# Mutating a minibinder against a DUF6985 protein

The target is a DUF6985 domain-containing protein from Bacillales, possibly just one domain of it. The binder is a helical miniprotein of 88 residues.

Target sequence: MKKINHELFGEIVHDLYWSGQQKITIFGQEKMVSLTIDGEEADLIPKVQEEAYRKFITDINKLTKEAEQAIFEYYKEEYMEYRDMVGDESADKIAPFIKTIQELGKLVEPVGLSILPDFEDGIRRVGLIFNCTWEEDGVGVKFENEQVVEVGYQDIVI

Starting binder: MKEEEEEEEEIEEDLNYALKRFKLRAEYTKNKEKQDEIYEFVEQAQSAESIEEVLELEKKFRELKREYKIPSFLNDLFDVLKKRLSEN

Computed backbone of the complex, before any changes:
């Protein structure tokens, strides 16, 4: 288990991937989440991953707002199906009807910021990872070049 | 010989990738018992030294997959482990 102080990421530890901590503000709340950077211990972290992190943090207020909206739209498309699966007694607890992003913020919890692999194509890839009340596989928001490109289970961004 | 070295390197990289994603999945779960079970599995898979150990891990994986909705892309992990051990 290797531990380093990276000029950009701070203190990170390698065990299958690099791990650190990141403070983010989303859904109106400040949270400390896990930071993960994909890569091998022996390799330098590619510049595309460093730029992905740097650009994401620079625009974080905008990008987190876009994530909020994207999760809201995703939830509105999915929640009825989850209500049907759990039945009426549980439906209002885990998958309620909501009208606002503020209400959505009570259903999700940010748990991670992921700097995804360098596929040697010049694309900066970042993921935000959430736990949520309606799905054990949680929610992931995938960004490419600072644009939301997918919302799905957590596994899309790990 | 050169082709065998490259194939073994790809198998090891595939194994590490599969274990990484499995460990990351556990890292984000709220359920500590689930988290601990997956972490223990990852450590056992990394240290397996016999075919008997791999067969037991395969059984455990199928139970975890059923219980915790673990991604199906990990199915090949056991073929990789069995191959690695049989080449010793």
């Amino acid at each position: 288990m290797k531990k380093i102080n990276h000029e950009l990421f701070g203190e990170i530890v390698h065990d299958l991937y690099w791990s650190g901590q990141q403070k983010i503000t989303i859904f109106g709340q400040e949270k400390m989440v896990s930071l993960t950077i994909d890569g091998e211990e022996a390799d330098l972290i590619p510049k595309v991953q460093e730029e992905a992190y740097r650009k994401f943090i620079t625009d974080i207020n905008k990008l987190t707002k876009e994530a909020e909206q994207a999760i809201f739209e995703y939830y509105k498309e999915e929640y009825m199906e989850y209500r049907d699966m759990v039945g009426d007694e549980s439906a209002d607890k885990i998958a309620p009807f909501i009208k606002t992003i503020q209400e959505l913020g009570k259903l999700v919890e940010p748990v991670g910021l992921s700097i995804l692999p360098d596929f040697e194509d010049g694309i900066r890839r970042v993921g935000l990872i959430f736990n949520c009340t309606w799905e054990e596989d949680g929610v992931g928001v995938k960004f490419e070049n600072e644009q939301v490109v997918e919302v799905g289970y957590q596994d899309i961004v790990i | 010989m050169k082709e065998e070295e490259e194939e073994e390197e790809e198998i090891e990289e595939d194994l590490n990738y599969a274990l990484k994603r499995f460990k990351l999945r556990a890292e984000y779960t709220k359920n500590k018992e689930k988290q601990d079970e997956i972490y223990e599995f990852v450590e056992q898979a990394q240290s397996a030294e016999s075919i008997e150990e791999v067969l037991e891990l395969e059984k455990k994986f199928r139970e975890l997959k059923r219980e915790y909705k673990i991604p199906s892309f990990l199915n090949d992990l056991f073929d990789v482990l069995k191959k690695r051990l049989s080449e010793n």

The starting design lays its first helix across the target's strands and neighbouring loops. The binder's Lys20 and Lys23 form salt bridges with the target's Asp38 and Asp15, respectively, while its Arg25 pairs with the target's Asp137. Binder Leu24 rests on the target's Tyr17, Thr36 and Ile158, and binder Tyr28 covers a strand surface around the target's Val111, Gly112 and Ile129. Two loop residues of the binder, Lys30 and Lys69, reach the target's Glu109 and Glu135.

Every structure and every effect on binding here comes from a prediction model, and none is measured. All mutations are in the binder, and each mutant is built on and compared with the incumbent, the best design so far.

## Mutant 1: p.Gln46Arg

Once p.Gln46Arg is adopted, the binder is predicted to hold the target about as before. Gln46, in the binder's second helix, only grazes the target's Leu16. Arginine lies against that leucine and forms a salt bridge with the target's Asp15. The charges match, but an exposed ion pair may gain little over contact with water. The starting design stays the incumbent.

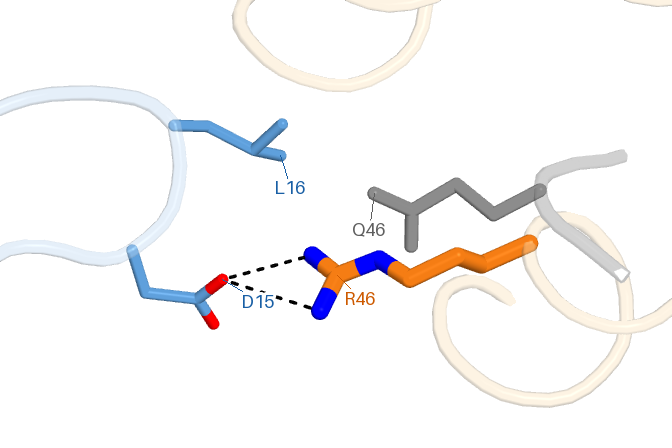
Close-up of p.Gln46Arg near the target's Asp15 and Leu16, with the old side chain in gray, the new one in orange and target residues in blue. These views use one predicted model apiece and draw its polar contacts as dashes; the discussion ignores those that don't recur across predictions.

## Mutant 2: p.Lys20Met/p.Arg21Ser/p.Leu24Glu/p.Glu27Gln

The combination p.Lys20Met/p.Arg21Ser/p.Leu24Glu/p.Glu27Gln likely makes a far looser binder than the incumbent. The model cannot place it reliably, so only the old contacts are known.

All four positions are on the first helix. Methionine cannot keep Lys20's salt bridge to the target's Asp38, and serine lacks Arg21's reach to the backbone of the target's Asp155 and Ile158. Glutamate puts a charge where Leu24 meets a largely nonpolar surface, while glutamine might preserve Glu27's hydrogen bond to the target's Tyr17. The damage cannot be assigned to any one change, and all four are dropped.

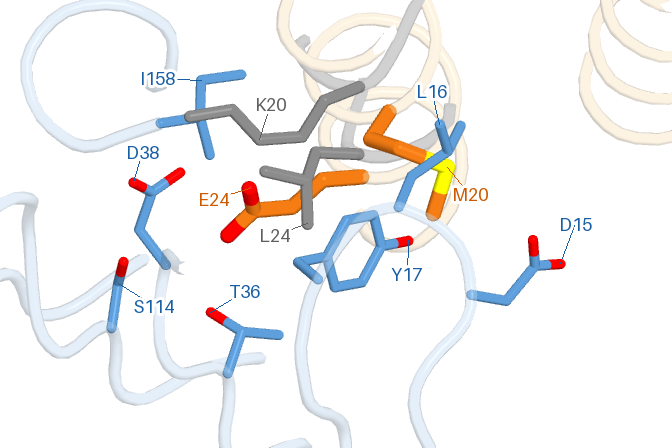
The p.Leu24Glu and p.Lys20Met side chains, laid onto the earlier design's pose, near target residues including Tyr17, Thr36, Asp38 and Ile158.

## Mutant 3: p.Leu19Arg/p.Lys69Tyr

The predicted interface for p.Leu19Arg/p.Lys69Tyr is likely worse than the incumbent's. Again, no dependable pose emerges. Binder Leu19 only brushes the target's Leu16, and arginine would bring a charge to that greasy neighbour. Tyrosine cannot reproduce Lys69's salt bridge with the target's Glu135. Either could be responsible, and neither is kept.

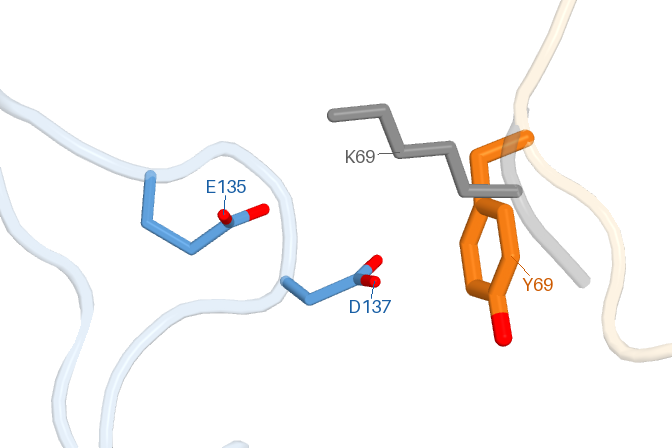
The p.Lys69Tyr side chain, laid onto the earlier design's pose, near the target's Glu135 and Asp137.

## Mutant 4: p.Glu27Arg

From what the model says, p.Glu27Arg likely diminishes binding to the target. Glu27 accepts a hydrogen bond from the target's Tyr17, whereas arginine's side chain is a donor. That bond may matter in this particular design, but the mutant's placement is too uncertain to tell. The incumbent stands.

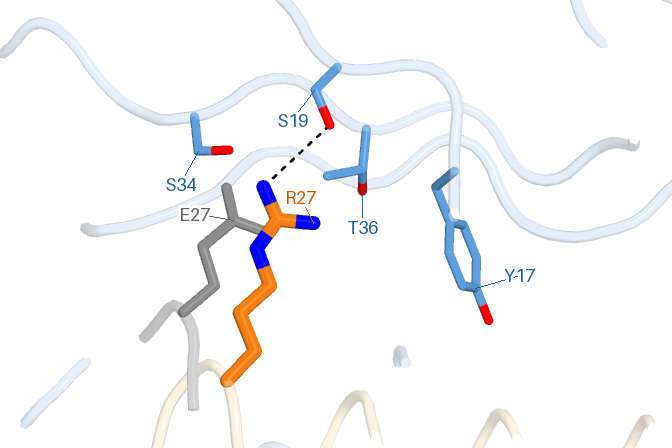
Close-up of p.Glu27Arg with the target's Tyr17, Ser19, Ser34 and Thr36.

## Mutant 5: p.Tyr28Phe

With p.Tyr28Phe, predicted binding improves. Phenylalanine keeps tyrosine's packing on the target's Val111, Gly112, Ile129 and Ile158 and adds Ser34 and Thr36. A hydrogen bond involving the backbone shifts from the target's Asn131 to its Gln154. Shedding the hydroxyl plausibly lets the ring settle more comfortably on this mostly nonpolar surface. This mutant becomes the incumbent.

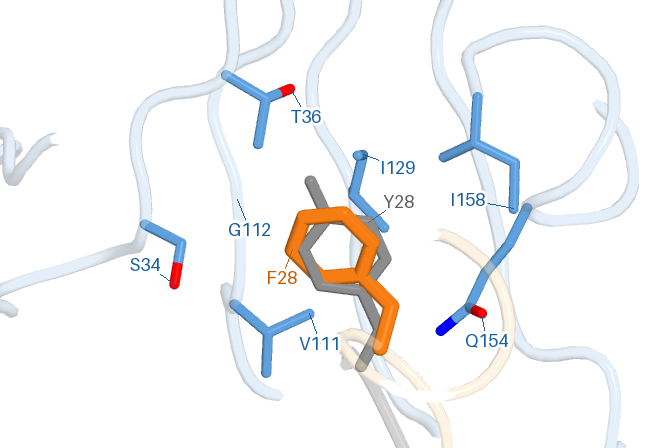
Close-up of p.Tyr28Phe among the target's Ser34, Thr36, Val111, Gly112, Ile129, Gln154 and Ile158.

## Mutant 6: p.Glu13Lys/p.Lys20Arg/p.Gln46Arg/p.Lys69Arg

Once p.Glu13Lys/p.Lys20Arg/p.Gln46Arg/p.Lys69Arg is in place, the binder is expected to grip the target more tightly.

Binder Lys20 touches the target's Tyr17 and Asp38. Arginine, with its broad, forked tip, keeps both, adds a salt bridge to Glu40 and hydrogen-bonds to the backbone of Leu16 and Gly39. Lys13 just reaches the target's Glu40 and Asp43, where glutamate had no stable contact. Arg46 again pairs with the target's Asp15. Lys69 makes no lasting contact in the incumbent, but Arg69 pairs with the target's Asp137 and leans on Tyr153 and Asp155.

Positive side chains seem to suit these acidic loops, though no single mutation can take the credit. All four carry forward.

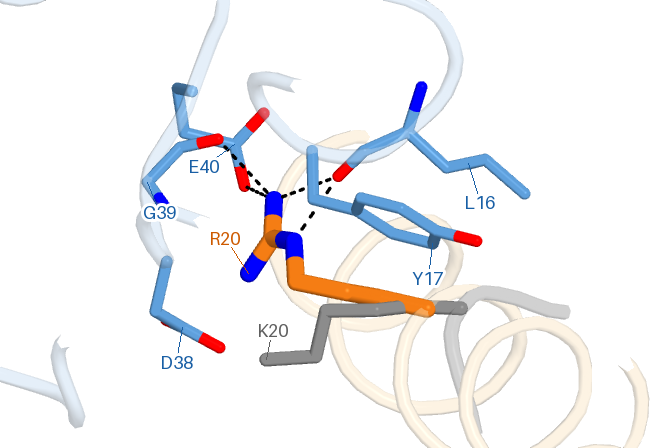
Close-up of p.Lys20Arg with the target's Leu16, Tyr17, Asp38, Gly39 and Glu40.

## Mutant 7: p.Glu27Arg

On the updated incumbent, p.Glu27Arg likely makes the binder neither tighter nor looser. Glu27 now packs against the target's Tyr17 and hydrogen-bonds to both Tyr17 and Ser34. Arginine retains only a bond to Ser34. The interface built up around it may now tolerate the loss, but with no gain, glutamate stays.

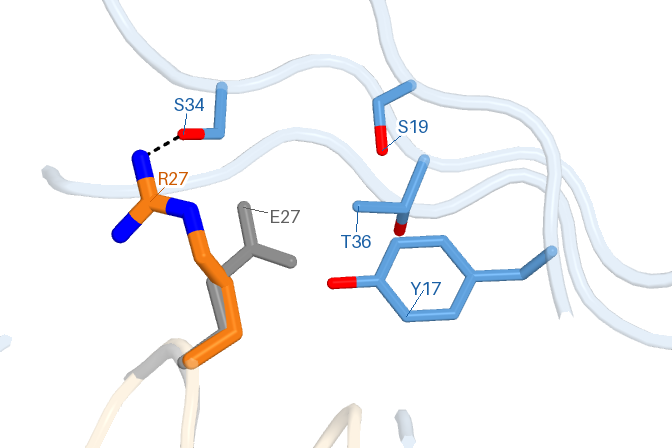
Close-up of p.Glu27Arg beside the target's Tyr17, Ser19, Ser34 and Thr36.

## Mutant 8: p.Lys23His

The modelled interface for p.Lys23His is likely poorer than the incumbent's. Lys23 lies along the target's Leu16 and Tyr17 and engages Asp15 through both a salt bridge and a hydrogen bond to its backbone. Histidine keeps the packing and bonds to Tyr17, but loses both links to Asp15. Binder Arg20 also gives up its bonds to the target's backbone. A shorter, mostly neutral side chain appears unable to anchor this loop, and lysine is retained.

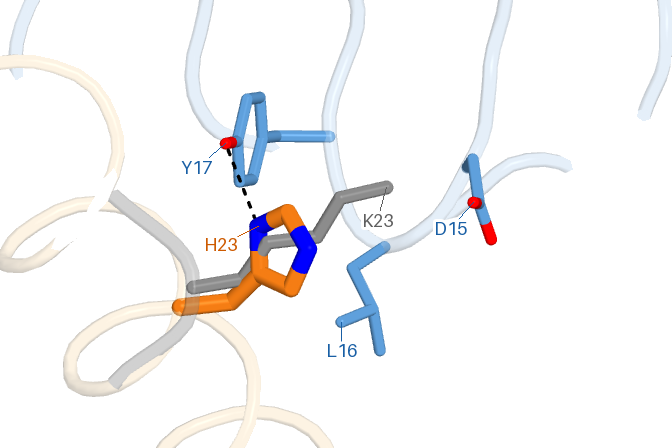
Close-up of p.Lys23His with the target's Asp15, Leu16 and Tyr17.

## Mutant 9: p.Leu24Trp

The model suggests that p.Leu24Trp greatly diminishes binding. Tryptophan keeps leucine's partners, the target's Tyr17, Thr36 and Ile158, and even adds contact with Asp38 and a hydrogen bond to Thr36. Its neighbours lose out, however: binder Arg20 lets go of the target's Gly39, and binder Arg25 loses its bond to the target's Gln154. The bulky ring may keep the helix from seating properly. Leu24 remains.

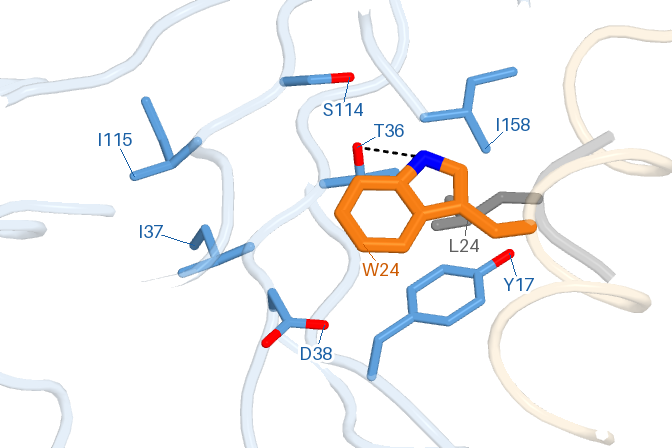
Close-up of p.Leu24Trp among target residues including Tyr17, Thr36, Asp38 and Ile158.

## Mutant 10: p.Arg25Leu/p.Lys30Gln

With p.Arg25Leu/p.Lys30Gln, computed binding strengthens. Position 25 trades polar links to the target's Asp137 and Gln154 for nonpolar packing on Ile158, a residue that binder Phe28 stops touching. In the loop after the first helix, Gln30 keeps lysine's contacts with the target's Asn131 and Cys132. It also settles against Glu136, with a hydrogen bond between the two backbones.

Both changes remove a positive charge, so close fit seems to count for more than charge here. Their contributions cannot be separated, and the pair joins the incumbent.

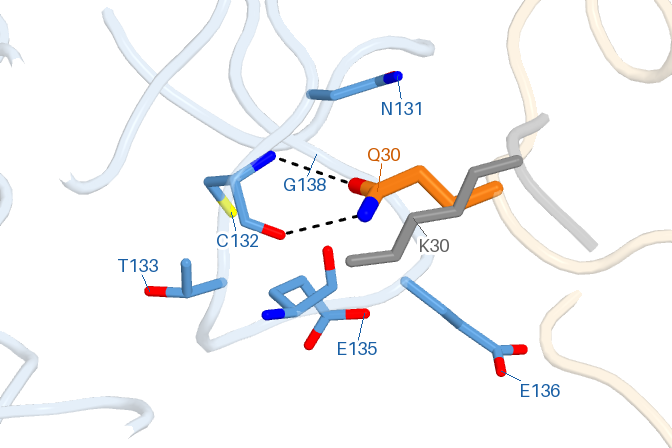
Close-up of p.Lys30Gln with target residues including Asn131, Cys132, Glu135 and Glu136.

## Mutant 11: p.Asp36Lys

Once p.Asp36Lys is introduced, the binder is predicted to bind much as before. Neither side chain at this second-helix position keeps up any contact with the target, which probably explains why reversing the charge does so little. The mutation is set aside.

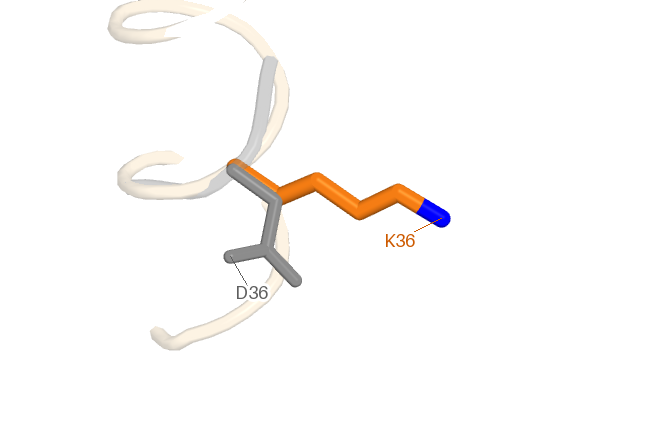
Close-up of p.Asp36Lys, with no target residue near enough to be drawn.

## Mutant 12: p.Phe28Thr/p.Gln30Tyr

The pair p.Phe28Thr/p.Gln30Tyr likely makes the binder much looser than the incumbent. Threonine touches the target's Ile129 and hydrogen-bonds to Gln154, but abandons Ser34, Thr36, Val111 and Gly112. Tyr30 keeps most of glutamine's contacts while losing the backbone bond to the target's Glu136. Either the missing ring or the altered loop could explain the drop, and both changes are discarded.

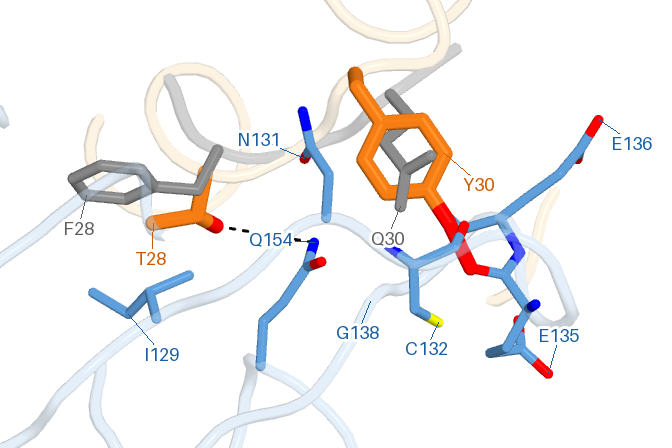
Close-up of p.Phe28Thr/p.Gln30Tyr with target residues including Ile129, Asn131, Cys132, Glu136 and Gln154.

## Mutant 13: p.Phe28His

The predicted interface for p.Phe28His is likely on a par with the incumbent's. Of phenylalanine's partners on the target, histidine keeps only Ile129. Meanwhile, binder Thr29 gains hydrogen bonds to the target's Asp137 and the backbone of Glu136, and binder Gln30 gains one to the backbone of Glu135. These may offset the lost packing, so broad coverage by the ring does not look essential. Phe28 stays.

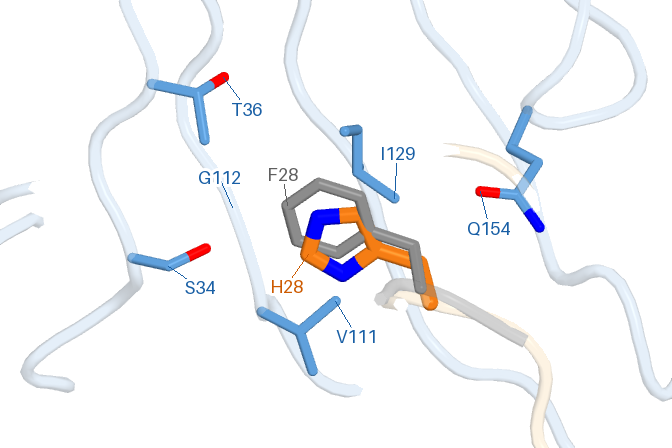
Close-up of p.Phe28His among the target's Ser34, Thr36, Val111, Gly112, Ile129 and Gln154.

## Mutant 14: p.Arg46Tyr

Going by the model, p.Arg46Tyr likely has no real effect on binding. Tyrosine still rests on the target's Leu16 but gives up the salt bridge to Asp15. Together with the first mutant, this suggests that the bridge contributes little. The incumbent keeps Arg46.

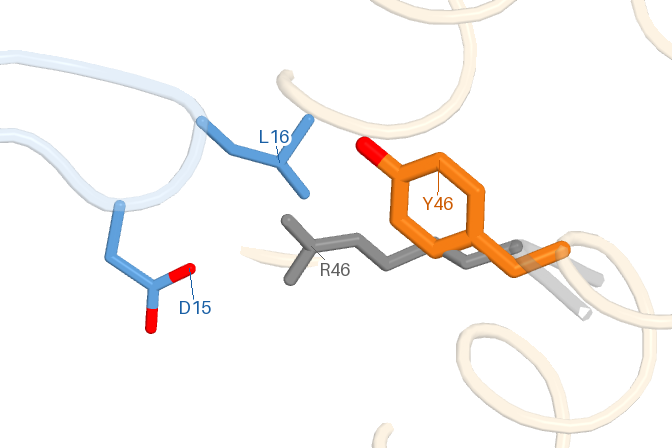
Close-up of p.Arg46Tyr with the target's Asp15 and Leu16.

## Mutant 15: p.Glu27Arg

With p.Glu27Arg on the current incumbent, predicted binding improves. Glutamate packs on the target's Tyr17 and hydrogen-bonds to it, while arginine merely skims Tyr17 and Ser34. Elsewhere, binder Thr29 gains bonds to the target's Glu136 backbone and Asp137, and binder Arg69 loses salt bridges to the target's Asp137 and Asp155.

Arginine's own contacts do not explain the gain. The same mutation is unfavorable in mutant 4 and neutral in mutant 7, so its effect apparently depends on the rest of the binder. This time it carries forward.

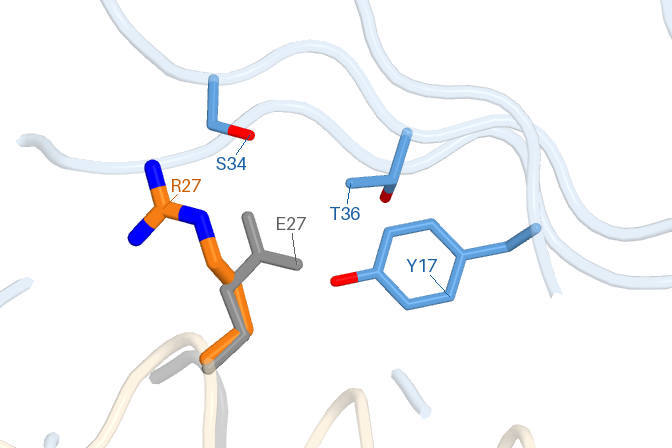
Close-up of p.Glu27Arg with the target's Tyr17, Ser34 and Thr36.

## Mutant 16: p.Glu87Leu

Once p.Glu87Leu is made, the binder is expected to bind about as well as before. The position lies in the fourth helix, near the end of the chain, and neither residue settles against the target. A few contacts shift elsewhere without apparent benefit, and the incumbent is unchanged.

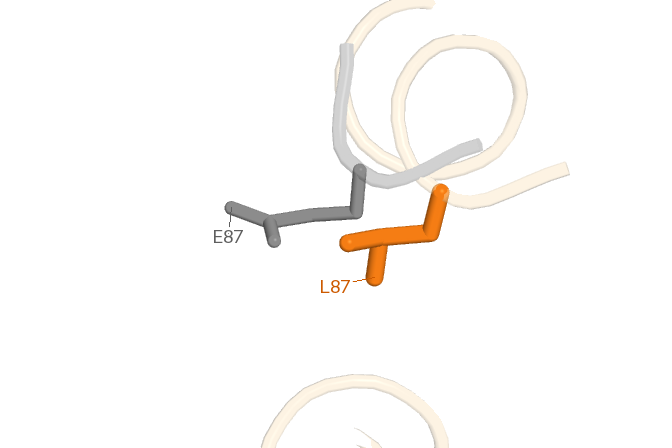
Close-up of p.Glu87Leu, with no target residue within drawing range.

## The final design

The best design is mutant 15, which differs from the start by p.Glu13Lys/p.Lys20Arg/p.Arg25Leu/p.Glu27Arg/p.Tyr28Phe/p.Lys30Gln/p.Gln46Arg/p.Lys69Arg. It is predicted to bind far better than the starting design, and the model is confident about its interface.

Final binder: MKEEEEEEEEIEKDLNYALRRFKLLARFTQNKEKQDEIYEFVEQARSAESIEEVLELEKKFRELKREYRIPSFLNDLFDVLKKRLSEN

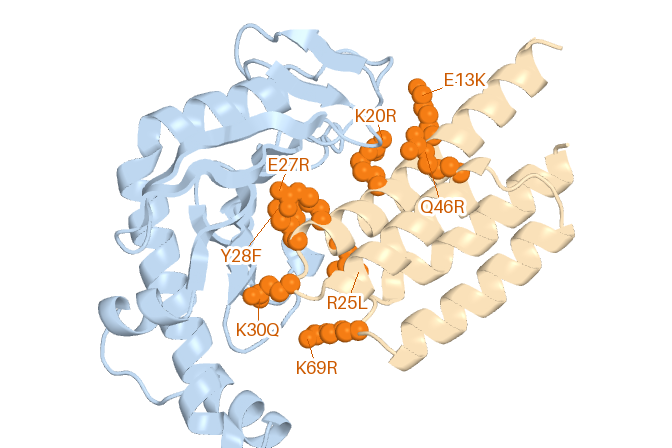
The whole final complex, with the target in pale blue, the binder in pale orange and the side chains that differ from the start as orange spheres.

## What this target wants

The predictions favor a first helix with long, positive side chains facing the target's acidic loops. Binder Lys23 engages the target's Asp15, and binder Arg20 spans Asp38 and Glu40, with Lys13 and Arg21 alongside. Of these, only Lys23 is tested alone.

Beside them, the model prefers nonpolar residues of the right size: binder Leu24 on the target's Tyr17, Thr36 and Ile158, and Phe28 over the target's strands, where histidine also serves. Binder Leu25 and Gln30 are favored as a pair, one packing on the target's Ile158 and the other following the backbone at Cys132 and Glu136. Arginine at binder position 27 helps only in the right context, while positions 36, 46 and 87 seem indifferent to the changes tried.

The predictions argue against tryptophan at binder position 24, histidine at 23, threonine at 28 combined with tyrosine at 30, and arginine at 19 combined with tyrosine at 69. They also disfavor stripping the helix of its positive charges at 20 and 21 while placing an acid at 24.